Designing an antibody against a short subunit dehydrogenase

The target is a short subunit dehydrogenase from Muricomes intestini: MKTMLIAGAGKGLGLSLAKAFGKEGFQIALIARNEEKLQSMVKELQDQGIEASYYPADLTKKEAVENAVADIKEKYGSIDVLELSPVPTTAPPRHSGECYGGKCYGAL

The starting antibody Fv, numbered sequentially along each chain: VH: EVQLQESGPSLVKPSQTLSLTCSVTGDSITSNYASWIRKFPGNKLEYMGYINYSGFTYYHPSLKSRISITRDTSKNQHYLQLSSVTTEDTATYYCANRHLQYWGEGTLVTVSA VL: DIVLTQSPATLSVTPGDSVSLSCRASQSVGIDIHWYQQKSHESPRLLIKYISKSVSGIPSRFSGSGSGTDFTLSINSVETEDFGMYFCQQSQFSPSTFGGGTKLEIK

The two are predicted to dock like this:
């Protein structure tokens, strides 16, 4: 069974990608800062029969990301697909997209 | 080898704050969850909360108004504070790491007038 | 909170017997079921993680199985050192919760 990691996951694009890959048989790992939002997303995925887990972490901290990845590999064995948020920019968003806590996220 | 050891008072009066320290050796607390669990008389286990490797905390909802979990990374210690204790807080308190693989020895805390 | 119901509350056996301990969750918890042993005057010891994954240093007579809401810890040929309390735990959703325990005792 393959595993998808979504870093910077939110209820918009991140959750939509998680559902799409989960329907293809992927296990879903979500990394983001807000644990309550992560729990809600995992519950929604589980309600659709998708195996998923969440990992509250500050993505700006390398050690925290490395530890979250180690936890994911411990549980699921491997990470086969990685989706990353875009790097935050000081420029205003050029068009609508998924923004979370004042940051805009997208696919890898 | 990872070792954890709880320390603090064994007797606390009602309405006071219970304060416990967990000293960790053989691993850095910045690379792990720092968890607190308690066991009540009658063998009931309660997961009280954690501070994770990003410094984010989670607290059991029934404790949220009274609990604080903090850490000092320079001392490799983490701390539990539980305010406004009652006799219902009498339990053996354990600290543990990620996945609860390593546990401290536990410390019995009695809340009594 | 997710409730884990362990049964039986007490299981009396003779050394050499094979036994199964039940843990039932109030809702699906994925693979996030873990099993612990606690002997008198000791801290809990992790036996099995993620339903059925082995833990280093744990005898092979301990095994786990299950899915959905129904999970089982099996002990093949109980030894005298195995008597004590057994707890299941779910860690899928916060708060993480433990079952009420099963006491394994000598008949």
């Amino acid at each position: 069974m393959k595993t998808m990691l979504i870093a910077g996951a939110g209820k918009g694009l991140g959750l939509s990608l998680a559902k799409a890959f989960g329907k293809e048989g992927f296990q879903i790992a979500l990394i983001a800062r807000n644990e309550e939002k992560l729990q809600s997303m995992v519950k929604e995925l589980q309600d659709q029969g998708i195996e998923a887990s969440y990992y509250p972490a500050d993505l700006t901290k390398k050690e925290a990301v490395e530890n979250a990845v180690a936890d994911i590999k411990e549980k699921y064995g491997s990470i086969d697909v990685l989706e990353l948020s875009p790097v935050p920019t000081t420029a205003p968003p050029r068009h609508s997209g998924e923004c979370y806590g004042g940051k805009c996220y997208g696919a890898l | 080898e990872v070792q954890l050891q709880e320390s603090g008072p064994s007797l606390v009066k009602p309405s006071q704050t219970l304060s416990l320290t967990c000293s960790v050796t053989g691993d850095s607390i910045t690379s792990n969850y720092a968890s607190w669990i308690r066991k009540f008389p009658g063998n009931k286990l309660e997961y009280m909360g954690y501070i994770n490797y990003s410094g984010f905390t989670y607290y059991h909802p029934s404790l949220k108004s009274r609990i604080s979990i903090t850490r000092d990374t320079s001392k490799n210690q983490h701390y539990l504070q539980l305010s406004s204790v009652t006799t219902e807080d009498t339990a053996t308190y354990y600290c543990a790491n990620r996945h609860l693989q390593y546990w401290g020895e536990g410390t019995l805390v009695t809340v009594s007038a | 909170d997710i409730v884990l119901t362990q049964s039986p509350a007490t299981l009396s056996v003779t050394p050499g017997d094979s036994v199964s301990l039940s843990c039932r969750a109030s809702q699906s918890v994925g693979i996030d079921i873990h099993w612990y042993q606690q002997k008198s005057h000791e801290s809990p010891r992790l036996l099995i993680k993620y339903i059925s994954k082995s833990v280093s240093g744990i005898p092979s007579r301990f095994s786990g199985s299950g899915s959905g809401t129904d999970f089982t810890l099996s002990i093949n040929s109980v030894e005298t050192e195995d008597f004590g309390m057994y707890f299941c735990q779910q860690s899928q959703f916060s708060p993480s919760t433990f079952g009420g325990g099963t006491k394994l005792e000598i008949k």

All complexes described here are computer models, and every binding outcome is a prediction drawn from them, not a measurement.

The first trial is heavy S54Y, in CDR-H2, where the serine rests against target Ala57 and hydrogen bonds to the backbone of Asp58. The change is expected to reduce affinity. Tyrosine reaches target Ala64 and bonds to the backbone of Pro56 and Ala57, but the Asp58 bond disappears, and heavy Asn52, Tyr53 and Phe56 each give up a contact. The ring probably crowds its neighbors.

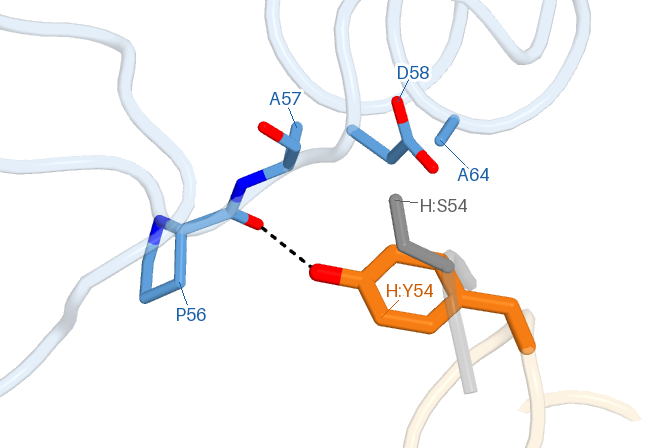
Heavy S54Y near target Pro56, Ala57, Asp58 and Ala64, with the old side chain in gray, the new one in orange and target residues in blue. These views use one predicted model apiece and draw its polar contacts as dashes; the discussion ignores those that don't recur across predictions.

Next comes light I31E, replacing a CDR-L1 isoleucine that leans on target Lys75. It underperforms the starting design in silico. The model cannot place the glutamate reliably, so any explanation is tentative, though a negative charge may be unwelcome near target Glu51.

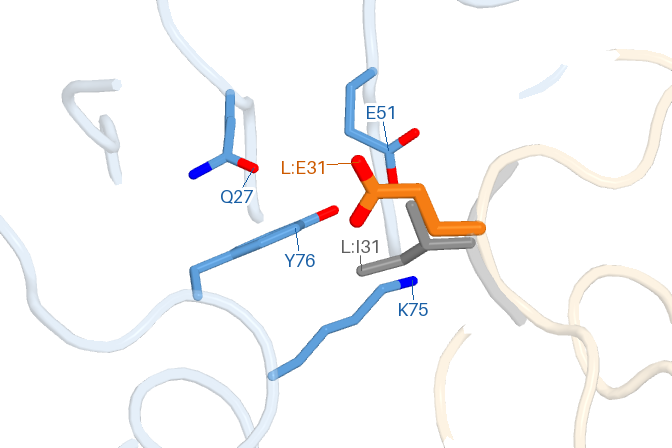
Light I31E with target Gln27, Glu51, Lys75 and Tyr76.

Light S94Y alters a CDR-L3 serine that hydrogen bonds to target Glu35 and Tyr54. Predicted affinity falls. The tyrosine lies against the same residues without bonding to them, and heavy Phe56 loses touch with target Asp58. A rigid ring may be an awkward fit here.

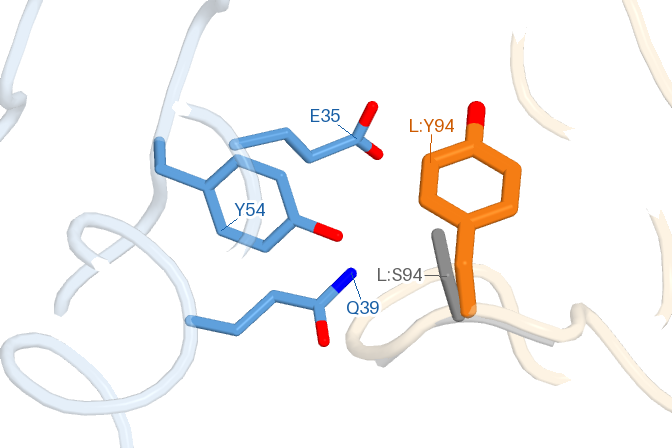
Light S94Y with target Glu35, Gln39 and Tyr54.

Light S94M replaces that same hydrogen-bonding serine with methionine. This is expected to enhance affinity, and it becomes the running best. The bonds to target Glu35 and Tyr54 go here too, while a backbone hydrogen bond to Gln39 appears. Perhaps the flexible side chain lets the loop settle in a way tyrosine does not.

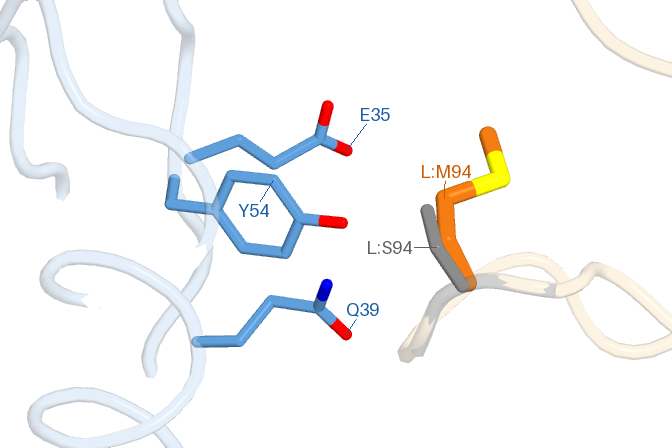
Light S94M beside target Glu35, Gln39 and Tyr54.

Back in CDR-H2, heavy N52I changes an asparagine that hydrogen bonds to the backbone of target Pro56. The variant underperforms the running best by a wide margin in silico. Isoleucine, whose side chain cannot make that bond, only grazes Pro56. Heavy Ser54 lets go of target Ala57 and Asp58, and heavy Phe56 trades Arg33 for Glu35, suggesting that the asparagine holds the surrounding loop in position.

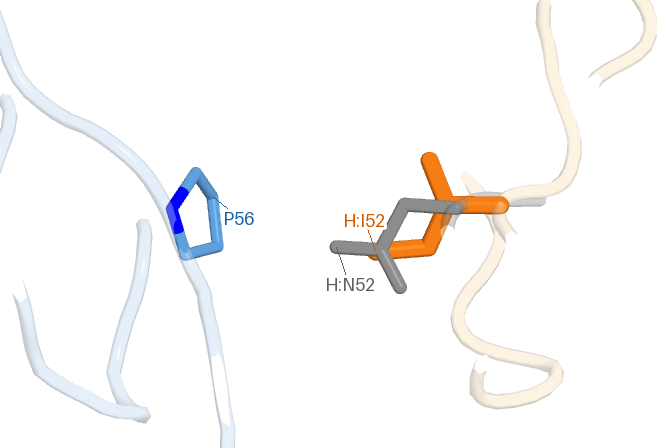
Heavy N52I next to target Pro56.

Light K53R swaps a CDR-L2 lysine that, in the running best, bonds to the backbone of target Glu74. It outperforms in silico and is carried forward alongside S94M. Arginine bonds to the backbone of both Glu74 and Lys75, likely because its broad guanidinium group can span neighboring carbonyls. Elsewhere, heavy Tyr53 regains a hydrogen bond to target Asp71, and light Ile31 loses contact with Tyr76.

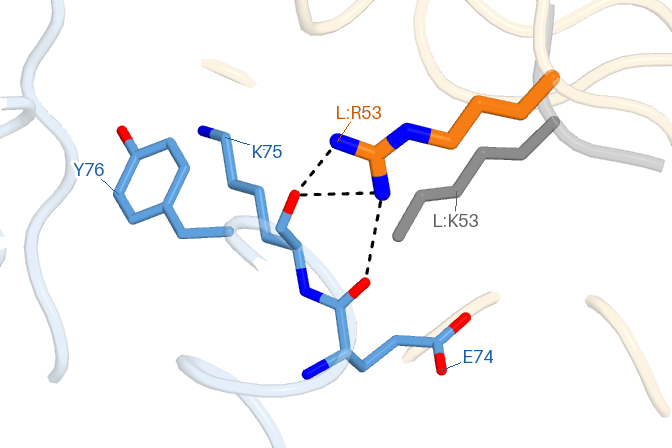
Light K53R with target Glu74, Lys75 and Tyr76.

Heavy F56V shrinks a CDR-H2 residue whose ring covers target Arg33, Pro56, Ala57 and Asp58. Affinity is expected to drop. Valine finds no lasting contact, and heavy Tyr50, Asn52 and Ser54 lose interactions too. The light chain picks up contacts with target Ser53, Tyr54 and Tyr76, but these apparently cannot make up for the uncovered patch.

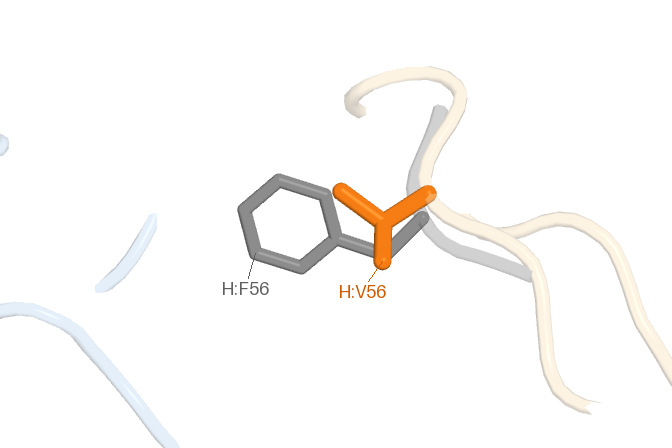
Heavy F56V, with the old binder laid onto the new pose and no target residue close enough to draw.

With heavy Y53Q, the trial moves to a CDR-H2 tyrosine that lies along target Ala64, Asn67 and Asp71 and hydrogen bonds to Asp71. The design underperforms in silico. Glutamine retains only the Asn67 contact, presumably lacking the flat surface and reach needed to follow this helix.

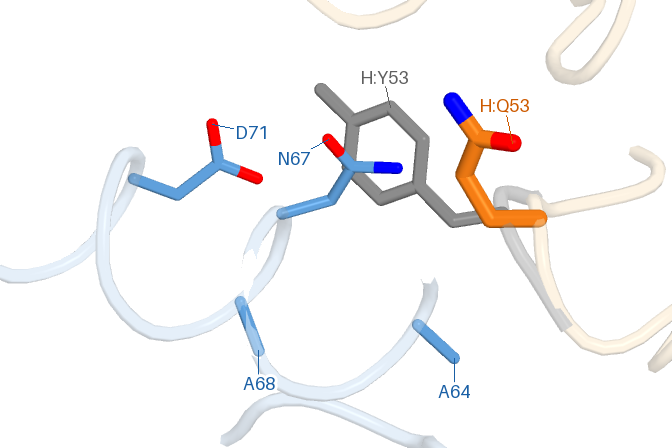
Heavy Y53Q with target Ala64, Asn67, Ala68 and Asp71.

Heavy R98F replaces the CDR-H3 arginine that sits against target Asp71 and forms a salt bridge with it. The change is expected to reduce affinity. Phenylalanine makes no persistent contact with the target, and the lost charge pairing is the likely cost.

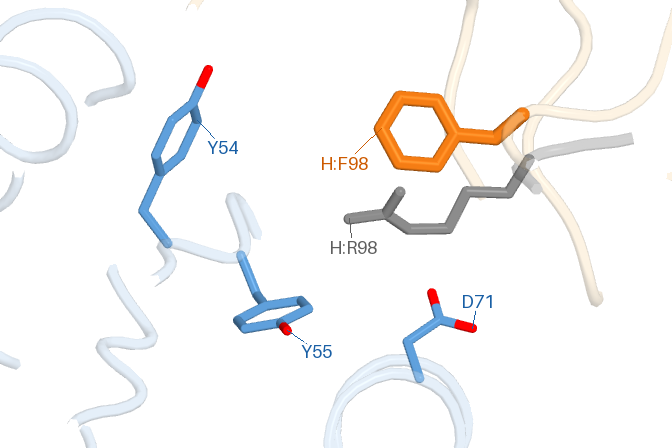
Heavy R98F with target Tyr54, Tyr55 and Asp71.

Light D32N neutralizes a CDR-L1 aspartate that forms a salt bridge with target Lys75 but also sits near the like-charged Glu51. Predicted affinity is about the same, and the running best keeps aspartate. Asparagine hydrogen bonds to Lys75, while heavy Tyr53 loses its bond to target Asp71 and light Gln92 its bond to Lys75. Relief from repulsion may roughly offset the lost attractions.

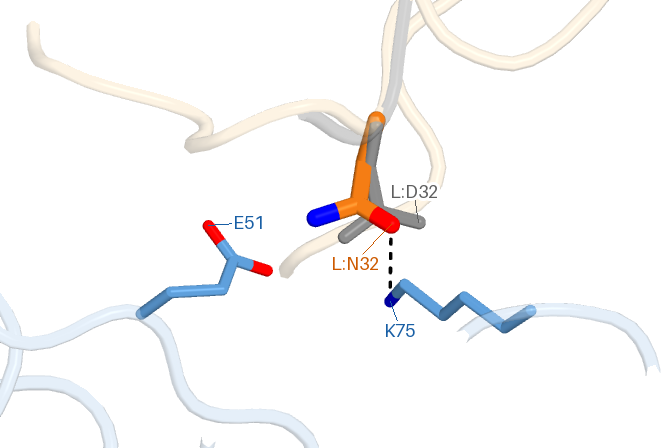
Light D32N with target Glu51 and Lys75.

Heavy F56W enlarges the ring that covers target Arg33, Pro56, Ala57 and Asp58. It performs on a par with the running best in silico and is not adopted. Tryptophan covers the same patch, though heavy Ser54 slips off target Ala57. Taken with the valine result, this suggests that a broad aromatic face matters, and extra size adds little.

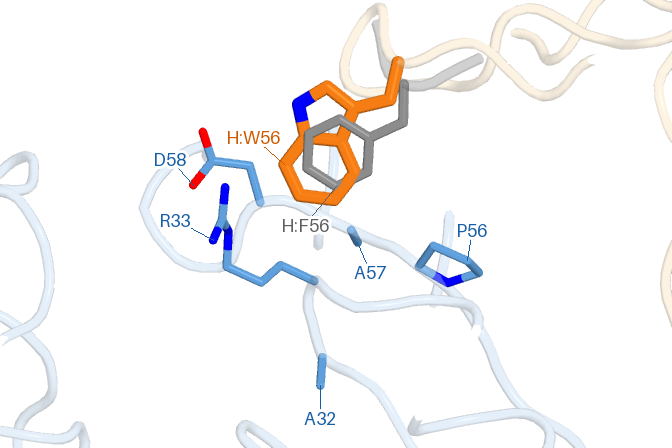
Heavy F56W with target Ala32, Arg33, Pro56, Ala57 and Asp58.

Heavy S54N revisits the serine that now touches target Ala57 and Asp58 and bonds to the Asp58 backbone. Lower affinity is predicted. Asparagine preserves all these interactions, so the contacts do not explain the result. Since tyrosine also fared worse, the position may simply favor a small residue.

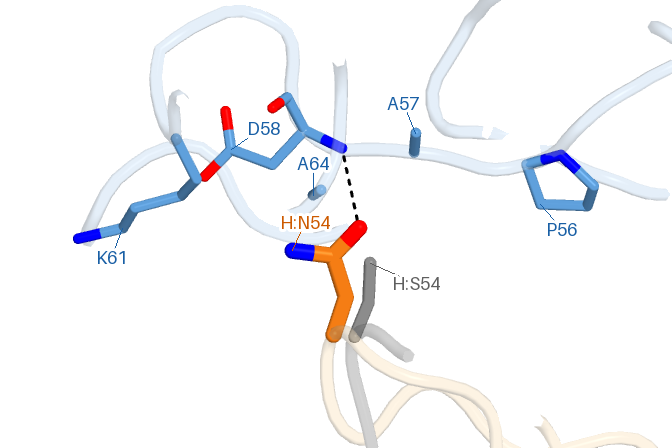
Heavy S54N with target Pro56, Ala57, Asp58, Lys61 and Ala64.

In CDR-H3, heavy H99N changes a histidine that hydrogen bonds to target Asp71. The variant outperforms in silico, so it joins light S94M and K53R in the running best. Asparagine gives up that bond and merely brushes target Glu74, but light Tyr50 now rests against Glu74 and hydrogen bonds to it. The benefit seems indirect, with the smaller residue perhaps making room for the tyrosine.

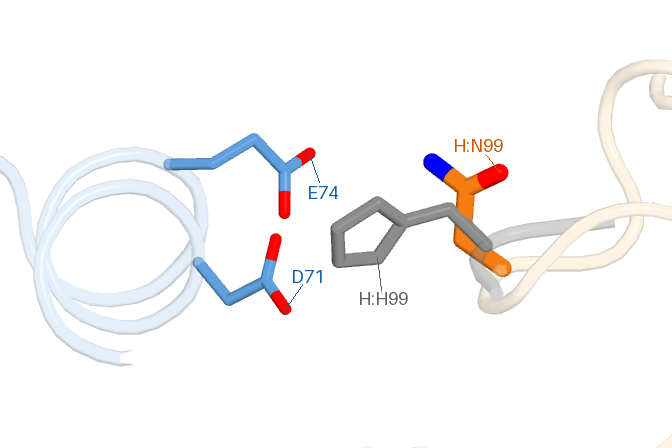
Heavy H99N with target Asp71 and Glu74.

Light I31T replaces the isoleucine that at this stage contacts target Glu51 and Lys75. Affinity is expected to stay about level, and isoleucine remains. Threonine hydrogen bonds to Glu51, apparently an even trade for the lost packing. Neutral side chains seem to suit this spot better than glutamate.

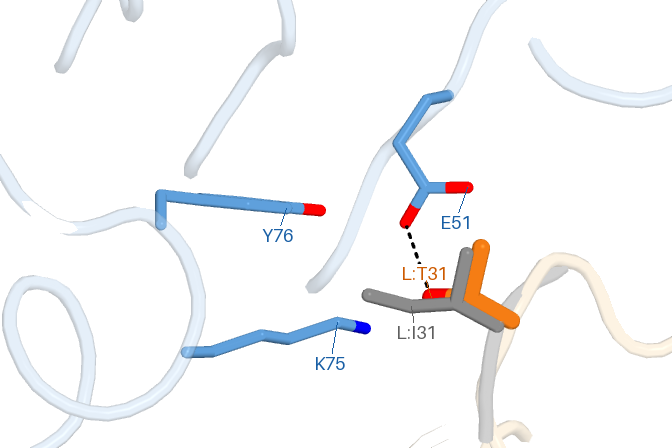
Light I31T with target Glu51, Lys75 and Tyr76.

Heavy S31P alters a CDR-H1 serine that has no consistent contact with the target. In silico it makes little difference, and it is left out. Proline also stays clear of the target, which probably explains why the swap is tolerated.

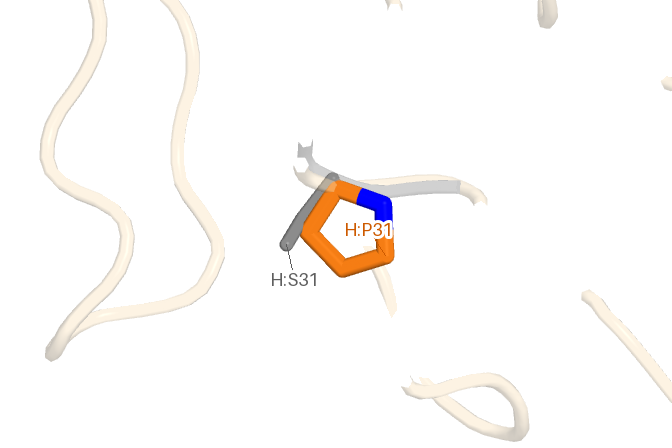
Heavy S31P, with no target residue near enough to draw.

Beside it, heavy N32D adds a charge where asparagine only skims target Glu63. Predicted affinity is essentially unchanged, so the running best stands. Aspartate lightly touches target Asn67 instead, and the position seems too peripheral for its charge to count for much.

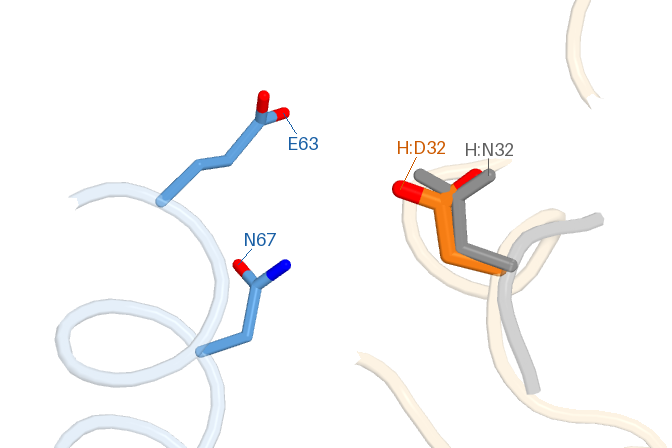
Heavy N32D with target Glu63 and Asn67.

Heavy Y53T shortens the tyrosine that spans target Ala64, Asn67 and Asp71 and bonds to Asp71. This is expected to reduce affinity. Threonine makes only glancing contact with Ala64 and Asn67, and light Tyr50 loses its hold on target Glu74. As with glutamine, a smaller polar side chain appears unable to stand in for the ring.

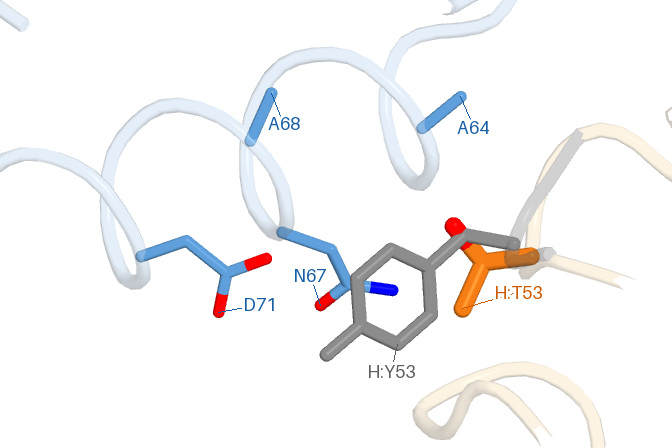
Heavy Y53T with target Ala64, Asn67, Ala68 and Asp71.

The best design overall carries heavy H99N and light K53R/S94M. It far outperforms the starting antibody in silico, and its interface is modeled with confidence: VH: EVQLQESGPSLVKPSQTLSLTCSVTGDSITSNYASWIRKFPGNKLEYMGYINYSGFTYYHPSLKSRISITRDTSKNQHYLQLSSVTTEDTATYYCANRNLQYWGEGTLVTVSA VL: DIVLTQSPATLSVTPGDSVSLSCRASQSVGIDIHWYQQKSHESPRLLIKYISRSVSGIPSRFSGSGSGTDFTLSINSVETEDFGMYFCQQSQFMPSTFGGGTKLEIK

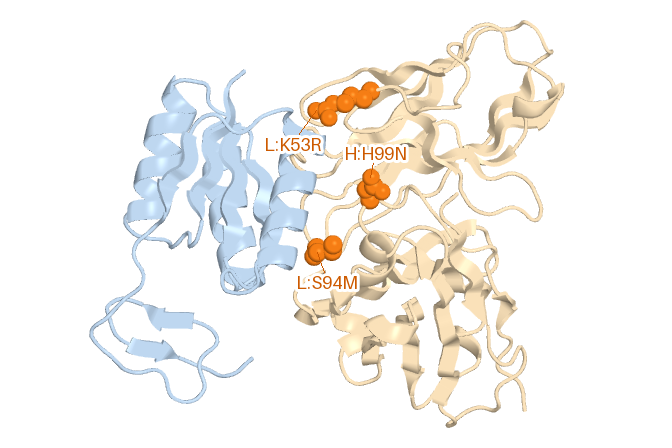
The final complex, with the target in pale blue, the binder in pale orange and side chains that differ from the start as orange spheres.

The predictions favor a binder that keeps CDR-H2 closely fitted to the target. That means heavy Asn52 and a small Ser54 bonding to the backbone of target Pro56 and Asp58, phenylalanine or tryptophan at heavy 56 covering Arg33 and Pro56 through Asp58, and heavy Tyr53 lying along the helix from Ala64 to Asp71.

Farther along that helix, the models favor positive charges, with heavy Arg98 paired to target Asp71 and light Arg53 bonding to the backbone of Glu74 and Lys75. Asparagine is preferred to histidine at heavy 99, possibly because it helps light Tyr50 engage Glu74, which also pairs with light Lys49. In CDR-L3, methionine is the preferred residue at light 94, next to target Gln39, while the untested light Phe93 covers the adjoining helix surface.

There is predicted latitude at heavy 31 and 32, for threonine at light 31 and for asparagine at light 32. The changes to avoid, on this computed evidence, are shrinking the rings at heavy 53 or 56, enlarging heavy 54, placing glutamate at light 31 or tyrosine at light 94, and trading heavy Arg98 or, above all, heavy Asn52 for a hydrophobic residue.